# Shaping a nanobody against an RHS repeat protein

Our target is an RHS repeat domain-containing protein from Gallibacterium anatis.

Target sequence: MKRTFADGSTVKMERNSLGQLLSQTDSAGRTTAYRYNELGQITQISIGEQKQLFEYNDKGYLITQIDA

Starting nanobody, numbered sequentially along the chain: QVQLVESGGGLVQAGGSLRLSCAASGNIGIVIEMGWYRQTPGSQRELVATIQNILNRFAGNTNYVDSVKGRFTISGDNAKNTVYLQMSSLKPEDTAVYYCNLESAPVGPGGEYNYWGQGTQVTVSS

Predicted structure:
Amino acid sequence: MKRTFADGSTVKMERNSLGQLLSQTDSAGRTTAYRYNELGQITQISIGEQKQLFEYNDKGYLITQIDA
Amino acid sequence: QVQLVESGGGLVQAGGSLRLSCAASGNIGIVIEMGWYRQTPGSQRELVATIQNILNRFAGNTNYVDSVKGRFTISGDNAKNTVYLQMSSLKPEDTAVYYCNLESAPVGPGGEYNYWGQGTQVTVSS
Repeated sequence: MKRTFADGSTVKMERNSLGQLLSQTDSAGRTTAYRYNELGQITQISIGEQKQLFEYNDKGYLITQIDA
Repeated sequence: QVQLVESGGGLVQAGGSLRLSCAASGNIGIVIEMGWYRQTPGSQRELVATIQNILNRFAGNTNYVDSVKGRFTISGDNAKNTVYLQMSSLKPEDTAVYYCNLESAPVGPGGEYNYWGQGTQVTVSS
């Protein structure tokens, strides 16, 4: 889905069938990508070569967050 | 438990200014975007302004509905998980209930993708 703002800039967003945001691209062409586990929790955010990784315990609480 | 606390609404004369704030607290997950929407009775809720949060920085793109461009400014403070709407040159047409929205990528159990505040009334008299 593409949104054009009053100043002419755009944000391009892609979502899966569950409505979860998969990616967004700003007006400078930078794309941020999002990954999720089966419980709908974020597991990865990436932009360019930078990544944040997220791991969870059996109760669904965050136990690890890694900047790579 | 996520909470969005709005403040700054009120009654103001046309041509005046108001500054709205919305502070987010609780297990909000990864904030993707925050923004302001407004609604009058009998109408759909309208986007007013949004600001992207990329890698915990409110330095991403902003977006405004055409009717407020040049008069309203959205900004954010990552340390406080707070966004602001500076409203200037207010017109009677800006009279509405203003709602804060937060779009999230959940990290904890029971997380939501969108959270809404309860709304704050802005009334602009002629």

Every structure and outcome here is computed, and none is measured.

## 1. N53G, L55F and G108E

Predicted affinity after the binder replacements N53G, L55F and G108E stands above that of the starting design. We go from no reliable binding pose to a defined one. In CDR2, F55 lies against target I45, I47, Q50 and Q52, while G53 grazes target Y34. In CDR3, E108 brushes target Q41. An aromatic ring plausibly suits those isoleucines, but we cannot separate the replacements. All three enter our baseline, the design we build on.

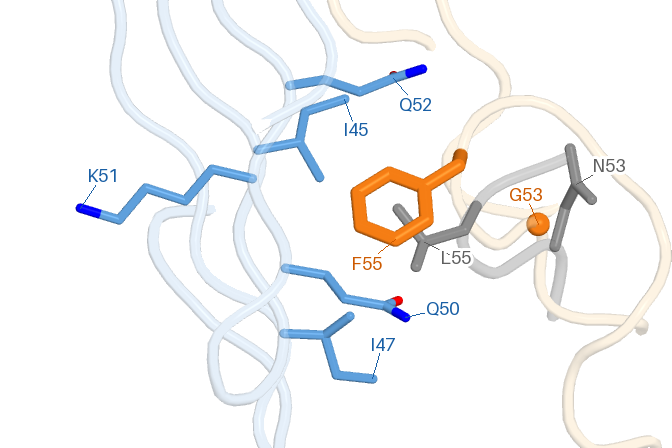
L55F and N53G near target I45, I47, Q50 and Q52, with old side chains gray, new ones orange and target residues blue. Each close-up shows one of several predicted models, with close polar atoms joined by dashes; the discussion ignores those that don't recur across predictions.

## 2. E33W, A105M and P106F

It seems that E33W, A105M and P106F, placed in the baseline, are unfavorable to predicted binding. In CDR1, E33 trades its salt bridge with target R3 for tryptophan packing. M105 reaches target Y34 as well as I42, but position 106 loses its backbone hydrogen bond with that I42, and the pose shifts. Added bulk may not repay the lost polar bonds. We keep the baseline.

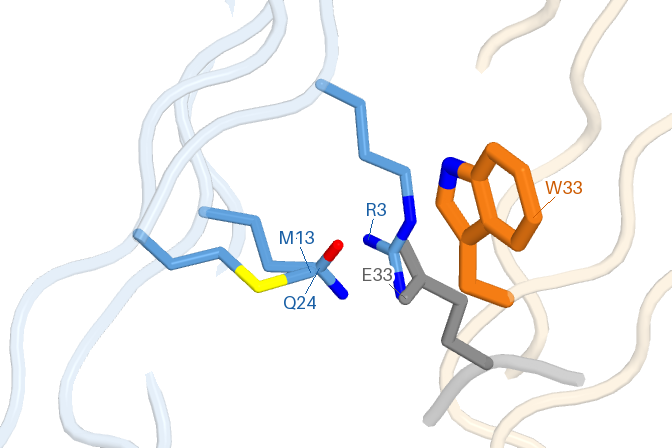
E33W with target R3, M13 and Q24.

## 3. T50I and Q52L

Probably, T50I and Q52L leave the modelled nanobody binding just as tightly. In CDR2, I50 rests on target F5, which threonine only skims, while position 52 stays marginal near target Q24. Binder P109 and G110 also pick up contacts around target L39. These additions bring no evident benefit, so neither replacement stays.

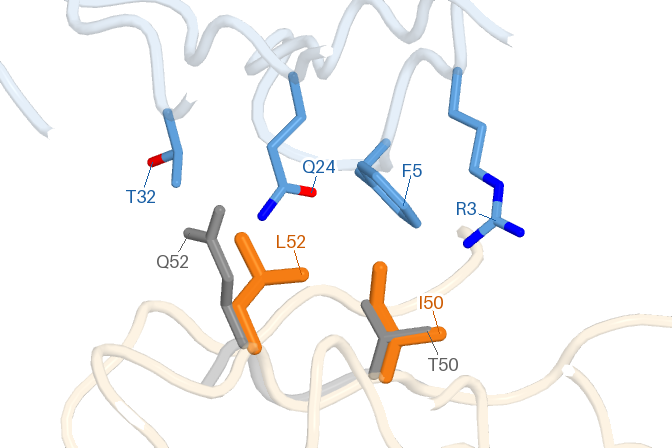
T50I and Q52L with target R3, F5, Q24 and T32.

## 4. E103L and A105Y

Computed affinity after E103L and A105Y falls far below that of the baseline. In the baseline's CDR3, E103 forms a salt bridge with target R15, and A105 sits against target I42. This mutant removes the charge, enlarges the alanine and has no dependable pose. Either change could be responsible, and we discard both.

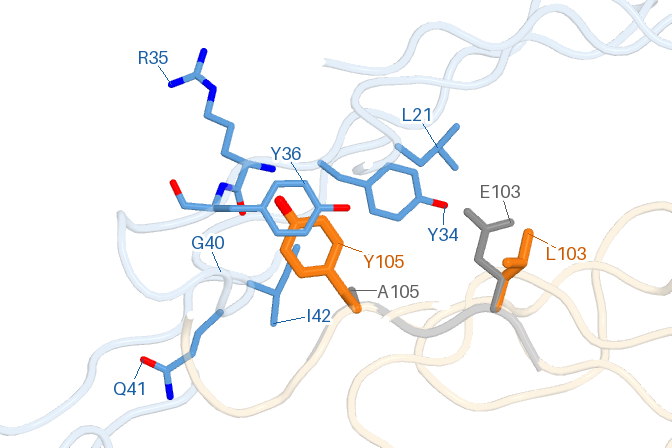
A105Y and E103L laid onto the earlier design's pose, near target L21, Y34, Y36 and I42.

## 5. F55M

F55M seems inconsequential for predicted binding. The flexible methionine only brushes target I47, Q50 and Q52, where the ring sits snugly. In the framework, Y37 gains a hydrogen bond to target R3, while N61 loses one to target D26. Perhaps these changes offset each other. We stay with F55.

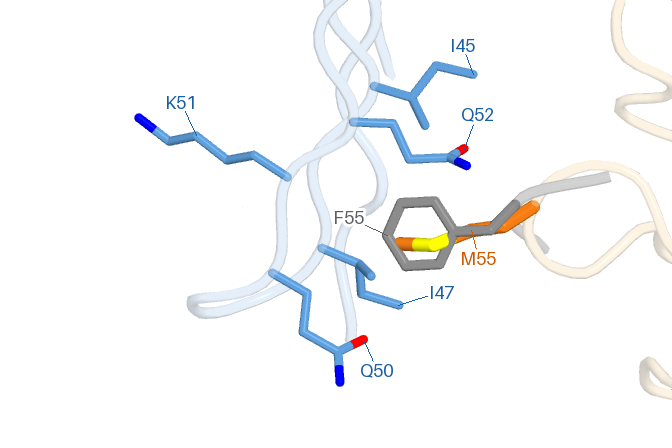
F55M beside target I45, I47, Q50 and Q52.

## 6. I30V and E103W

We can expect I30V and E103W to leave the nanobody binding far less tightly. No trustworthy pose emerges, so consider what we give up. Valine shortens a CDR1 side chain that rests on target I45 and F54, and tryptophan cannot supply the negative charge that pairs with target R15. Both losses may matter, and the baseline stands.

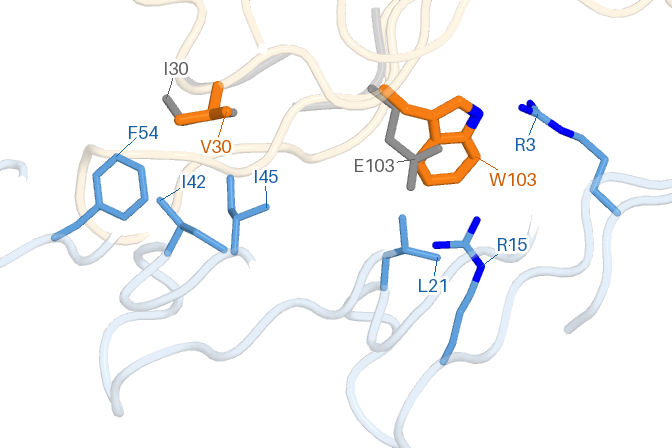
I30V and E103W with target R15, L21, I42, I45 and F54.

## 7. A105L and V107G

Predicted affinity after A105L and V107G stands far below the baseline's, and the nanobody cannot be placed with confidence. Leucine may crowd target I42, where alanine fits. Glycine removes the side chain lying on target L62 and may loosen a backbone that bonds to target Q41. We take neither forward.

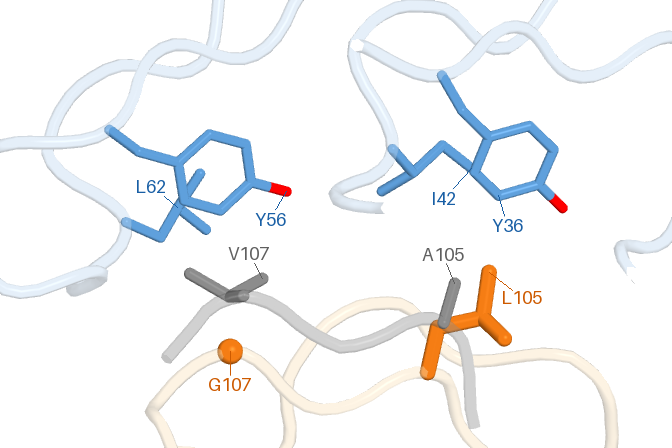
V107G and A105L with target Y36, I42, Y56 and L62.

## 8. I30T and E103Y

It seems that I30T and E103Y are strongly unfavorable to modelled binding. Again we have no reliable pose. Threonine brings a hydroxyl to the greasy patch at target I45 and F54, and tyrosine removes the charge facing target R15. That salt bridge looks important, although each loss of E103 comes with another replacement. We keep I30 and E103.

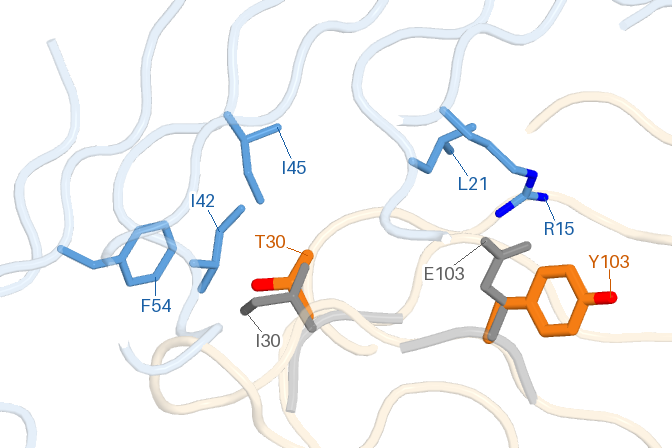
E103Y and I30T laid onto the earlier design's pose, near target R15, I45 and F54.

## 9. V107T and E108T

Probably, V107T and E108T leave the modelled nanobody binding more tightly. T107 keeps the backbone hydrogen bond to target Q41, and its packing moves from target L62 to Y56. Position 108 still only grazes that Q41. Further along CDR3, P109 settles on target L39 and Q41, and G110 bonds to the backbone of target L39. Those additions also appear in mutant 3 without benefit, so they are unlikely to be the whole explanation. Both threonines join the baseline.

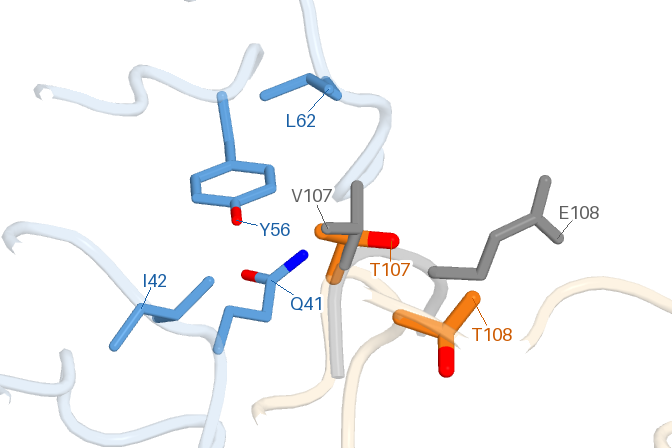
V107T and E108T with target Q41, I42, Y56 and L62.

## 10. I32T, T108W and G110I

Computed affinity after I32T, T108W and G110I lies far below that of the new baseline. With no convincing pose, we can only suggest causes. Threonine may weaken the hydrophobic contact of I32 with target L21 and Y34, tryptophan adds bulk near target Q41, and isoleucine may distort the backbone where G110 bonds to target L39. We drop all three.

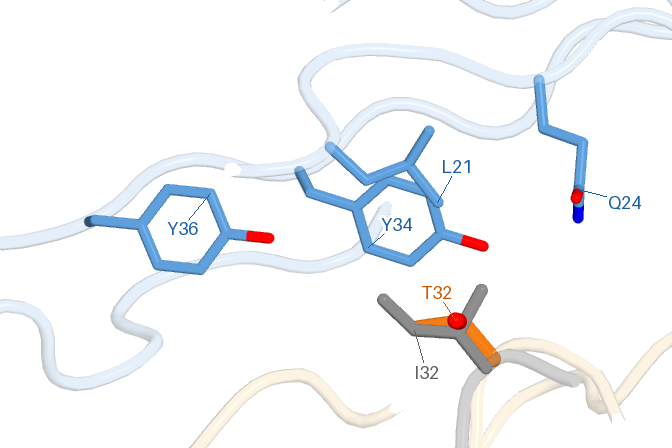
I32T with target L21, Q24, Y34 and Y36.

## 11. E103Y, P106L and P109N

Placed in the baseline, E103Y, P106L and P109N appear highly unfavorable to predicted binding, and the pose becomes uncertain. We lose the partner of target R15, along with prolines that may brace CDR3: P106, whose backbone bonds to target I42, and P109, which nestles against target L39, Q41 and G60. We cannot divide the blame, and none stays.

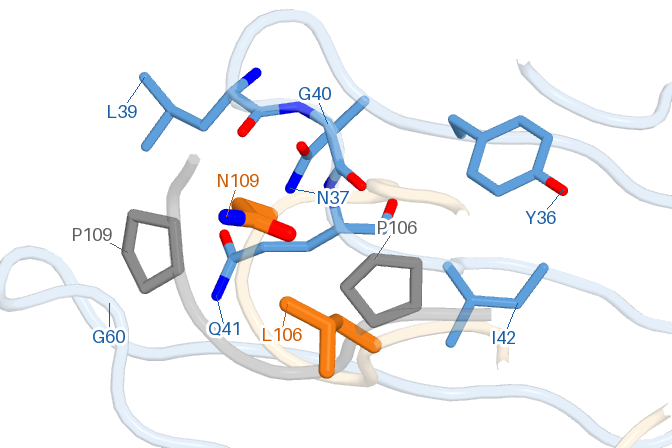
P109N and P106L laid onto the earlier design's pose, near target L39, Q41, I42 and G60.

## 12. P106G

P106G is expected to leave the nanobody binding less tightly. Notice that the backbone hydrogen bond with target I42 survives, while binder P109 loses touch with target G60. Proline restricts a backbone and glycine frees it, so the ring probably helps hold CDR3 in shape. We keep the proline.

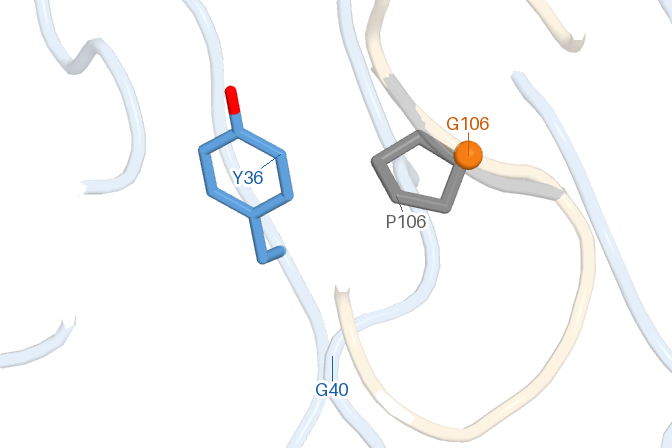
P106G with target Y36 and G40.

## 13. N56G

Predicted affinity after N56G stands far above that of the baseline. Yet neither residue at this CDR2 position makes lasting contact with the target, so contacts do not explain the result. Glycine may permit a more comfortable turn in the loop, but that is conjecture. G56 enters the baseline.

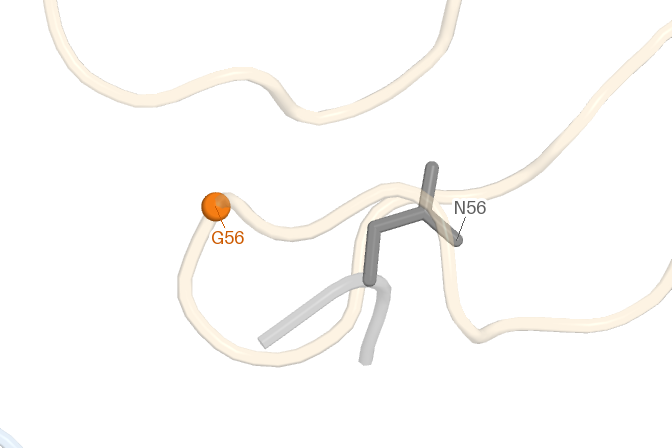
N56G, with the old binder laid onto the new pose and no target residue close enough to draw.

## 14. T50I and Y113F

It seems that T50I and Y113F together make little difference to computed binding. I50 again leans on target F5. In CDR3, F113 keeps its ring against target G19 and Q20 but, lacking a hydroxyl, loses the hydrogen bond to the backbone of target L18. Either both effects are small or they cancel. The baseline is unchanged.

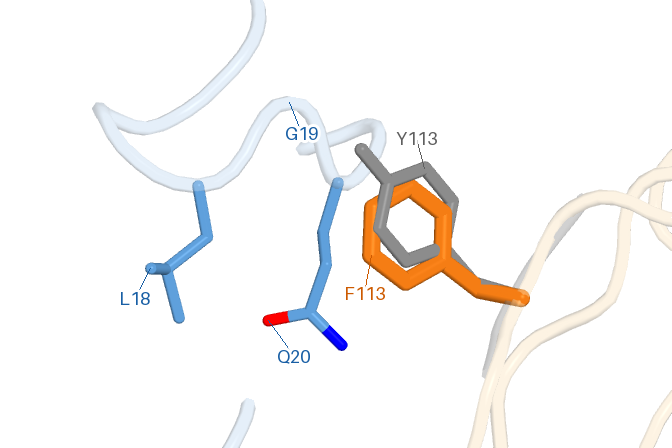
Y113F with target L18, G19 and Q20.

## 15. G53F

Probably, G53F leaves the modelled nanobody binding less tightly. For all its size, the ring merely skims target Y34, as glycine does. Binder Q52 gains a hydrogen bond to target Q24 and F55 reaches target S46, while binder N61 loses its bond to target D26. The ring may disturb CDR2 while adding little packing of its own. We retain glycine.

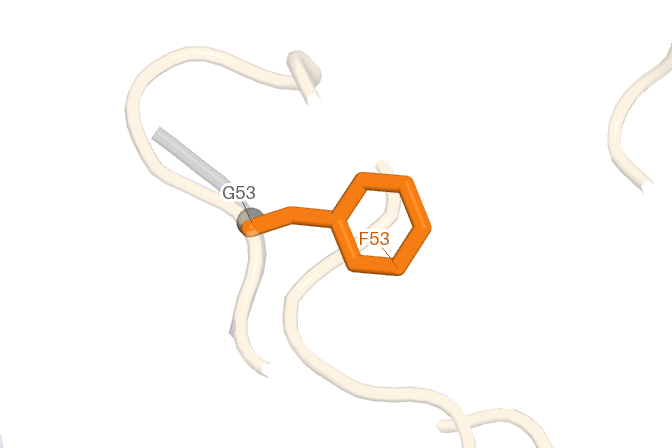
G53F, with no target residue close enough to draw.

## 16. A105F

Expected affinity after A105F drops far below the baseline's. Locally, things look attractive: the ring reaches target Y34, Y36 and I45 as well as I42. But binder I30 loses target I45, and binder I32 loses target L21 and Y34. The phenylalanine apparently pushes CDR1 off its hydrophobic patch, and a new salt bridge from binder K69 to target D7 does not rescue it. Alanine stays.

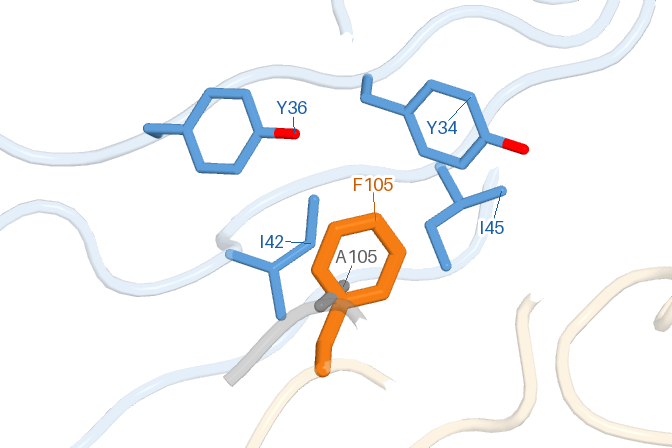
A105F among target Y34, Y36, I42 and I45.

## 17. I32Y and T50I

I32Y and T50I seem unfavorable to predicted binding. Y32 keeps the contacts with target L21 and Y34 and adds a hydrogen bond to target Y36, while I50 meets target F5. The framework changes partners, however: N61 moves from target D26 to S27, K69 moves from target A6 to D7, and Y64 loses its backbone bond with target A6. Since mutants 3 and 14 tolerate T50I, the larger tyrosine is the likelier cause. We adopt neither.

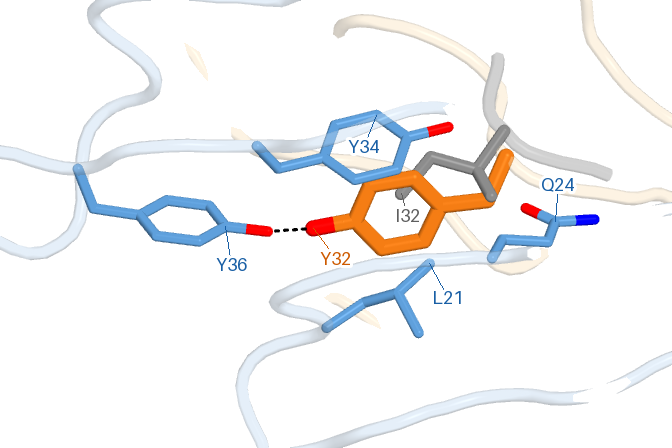
I32Y with target L21, Q24, Y34 and Y36.

## 18. E33Q and Q52T

E33Q and Q52T are predicted to leave the nanobody binding less tightly. Glutamine is about the size of glutamate but neutral, so the salt bridge with target R3 disappears, leaving a glancing contact with target M13. Binder position 52 remains peripheral, and N61 loses its bond to target D26. The missing charge is a plausible cause, consistent with mutant 2, though neither mutant isolates it. We keep the baseline.

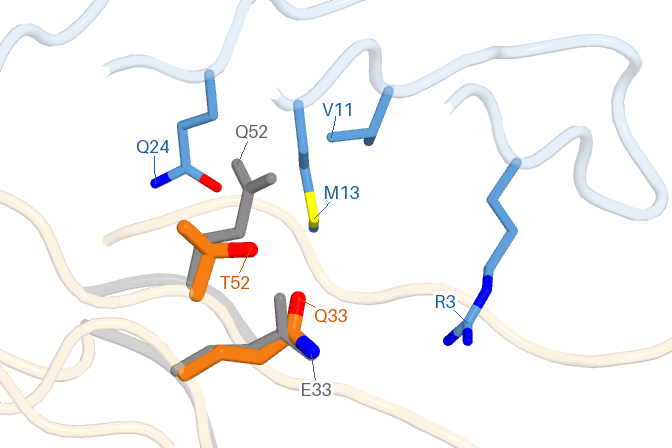
E33Q and Q52T with target R3, V11, M13 and Q24.

## What this target wants

Our best design is mutant 13, which carries N53G, L55F, N56G, V107T and E108T. It has a confidently modelled interface and is predicted to bind far better than the start.

Final sequence: QVQLVESGGGLVQAGGSLRLSCAASGNIGIVIEMGWYRQTPGSQRELVATIQGIFGRFAGNTNYVDSVKGRFTISGDNAKNTVYLQMSSLKPEDTAVYYCNLESAPTTPGGEYNYWGQGTQVTVSS

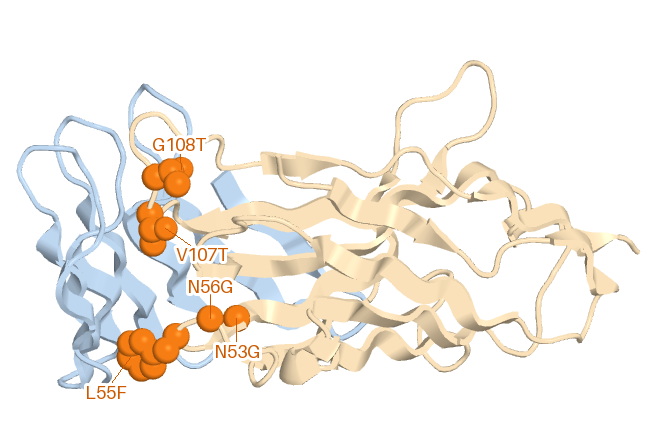
The whole final complex, with the target pale blue, the binder pale orange and side chains that differ from the start as orange spheres.

So what do the predictions favor? First, they favor acidic partners for the target's arginines: binder E33 for R3 and binder E103 for R15. Every mutant lacking either fares worse, though always with other replacements present.

Second, they favor hydrophobic side chains of fitting size. Binder I30 covers target I45 and F54, binder I32 covers target L21 and Y34, and a small A105 meets target I42 while apparently leaving room for both. Binder F55 lies over target I45 and I47, although methionine does about as well.

Third, they favor loop residues that seem to set the backbone's shape. CDR3 runs along target L39 to I42, with prolines at 106 and 109, glycine at 110, and threonines at 107 and 108 that help as a pair. CDR2 does best with glycine at 53 and 56. Around this core, the framework meets target R3, F5, A6 and D26, and an aromatic ring at binder 113 covers target G19 and Q20.

The predictions argue against neutralizing the glutamates, loosening P106, or putting large rings at binder 53, 105 and probably 32. When a replacement adds contacts, ask which existing ones it displaces.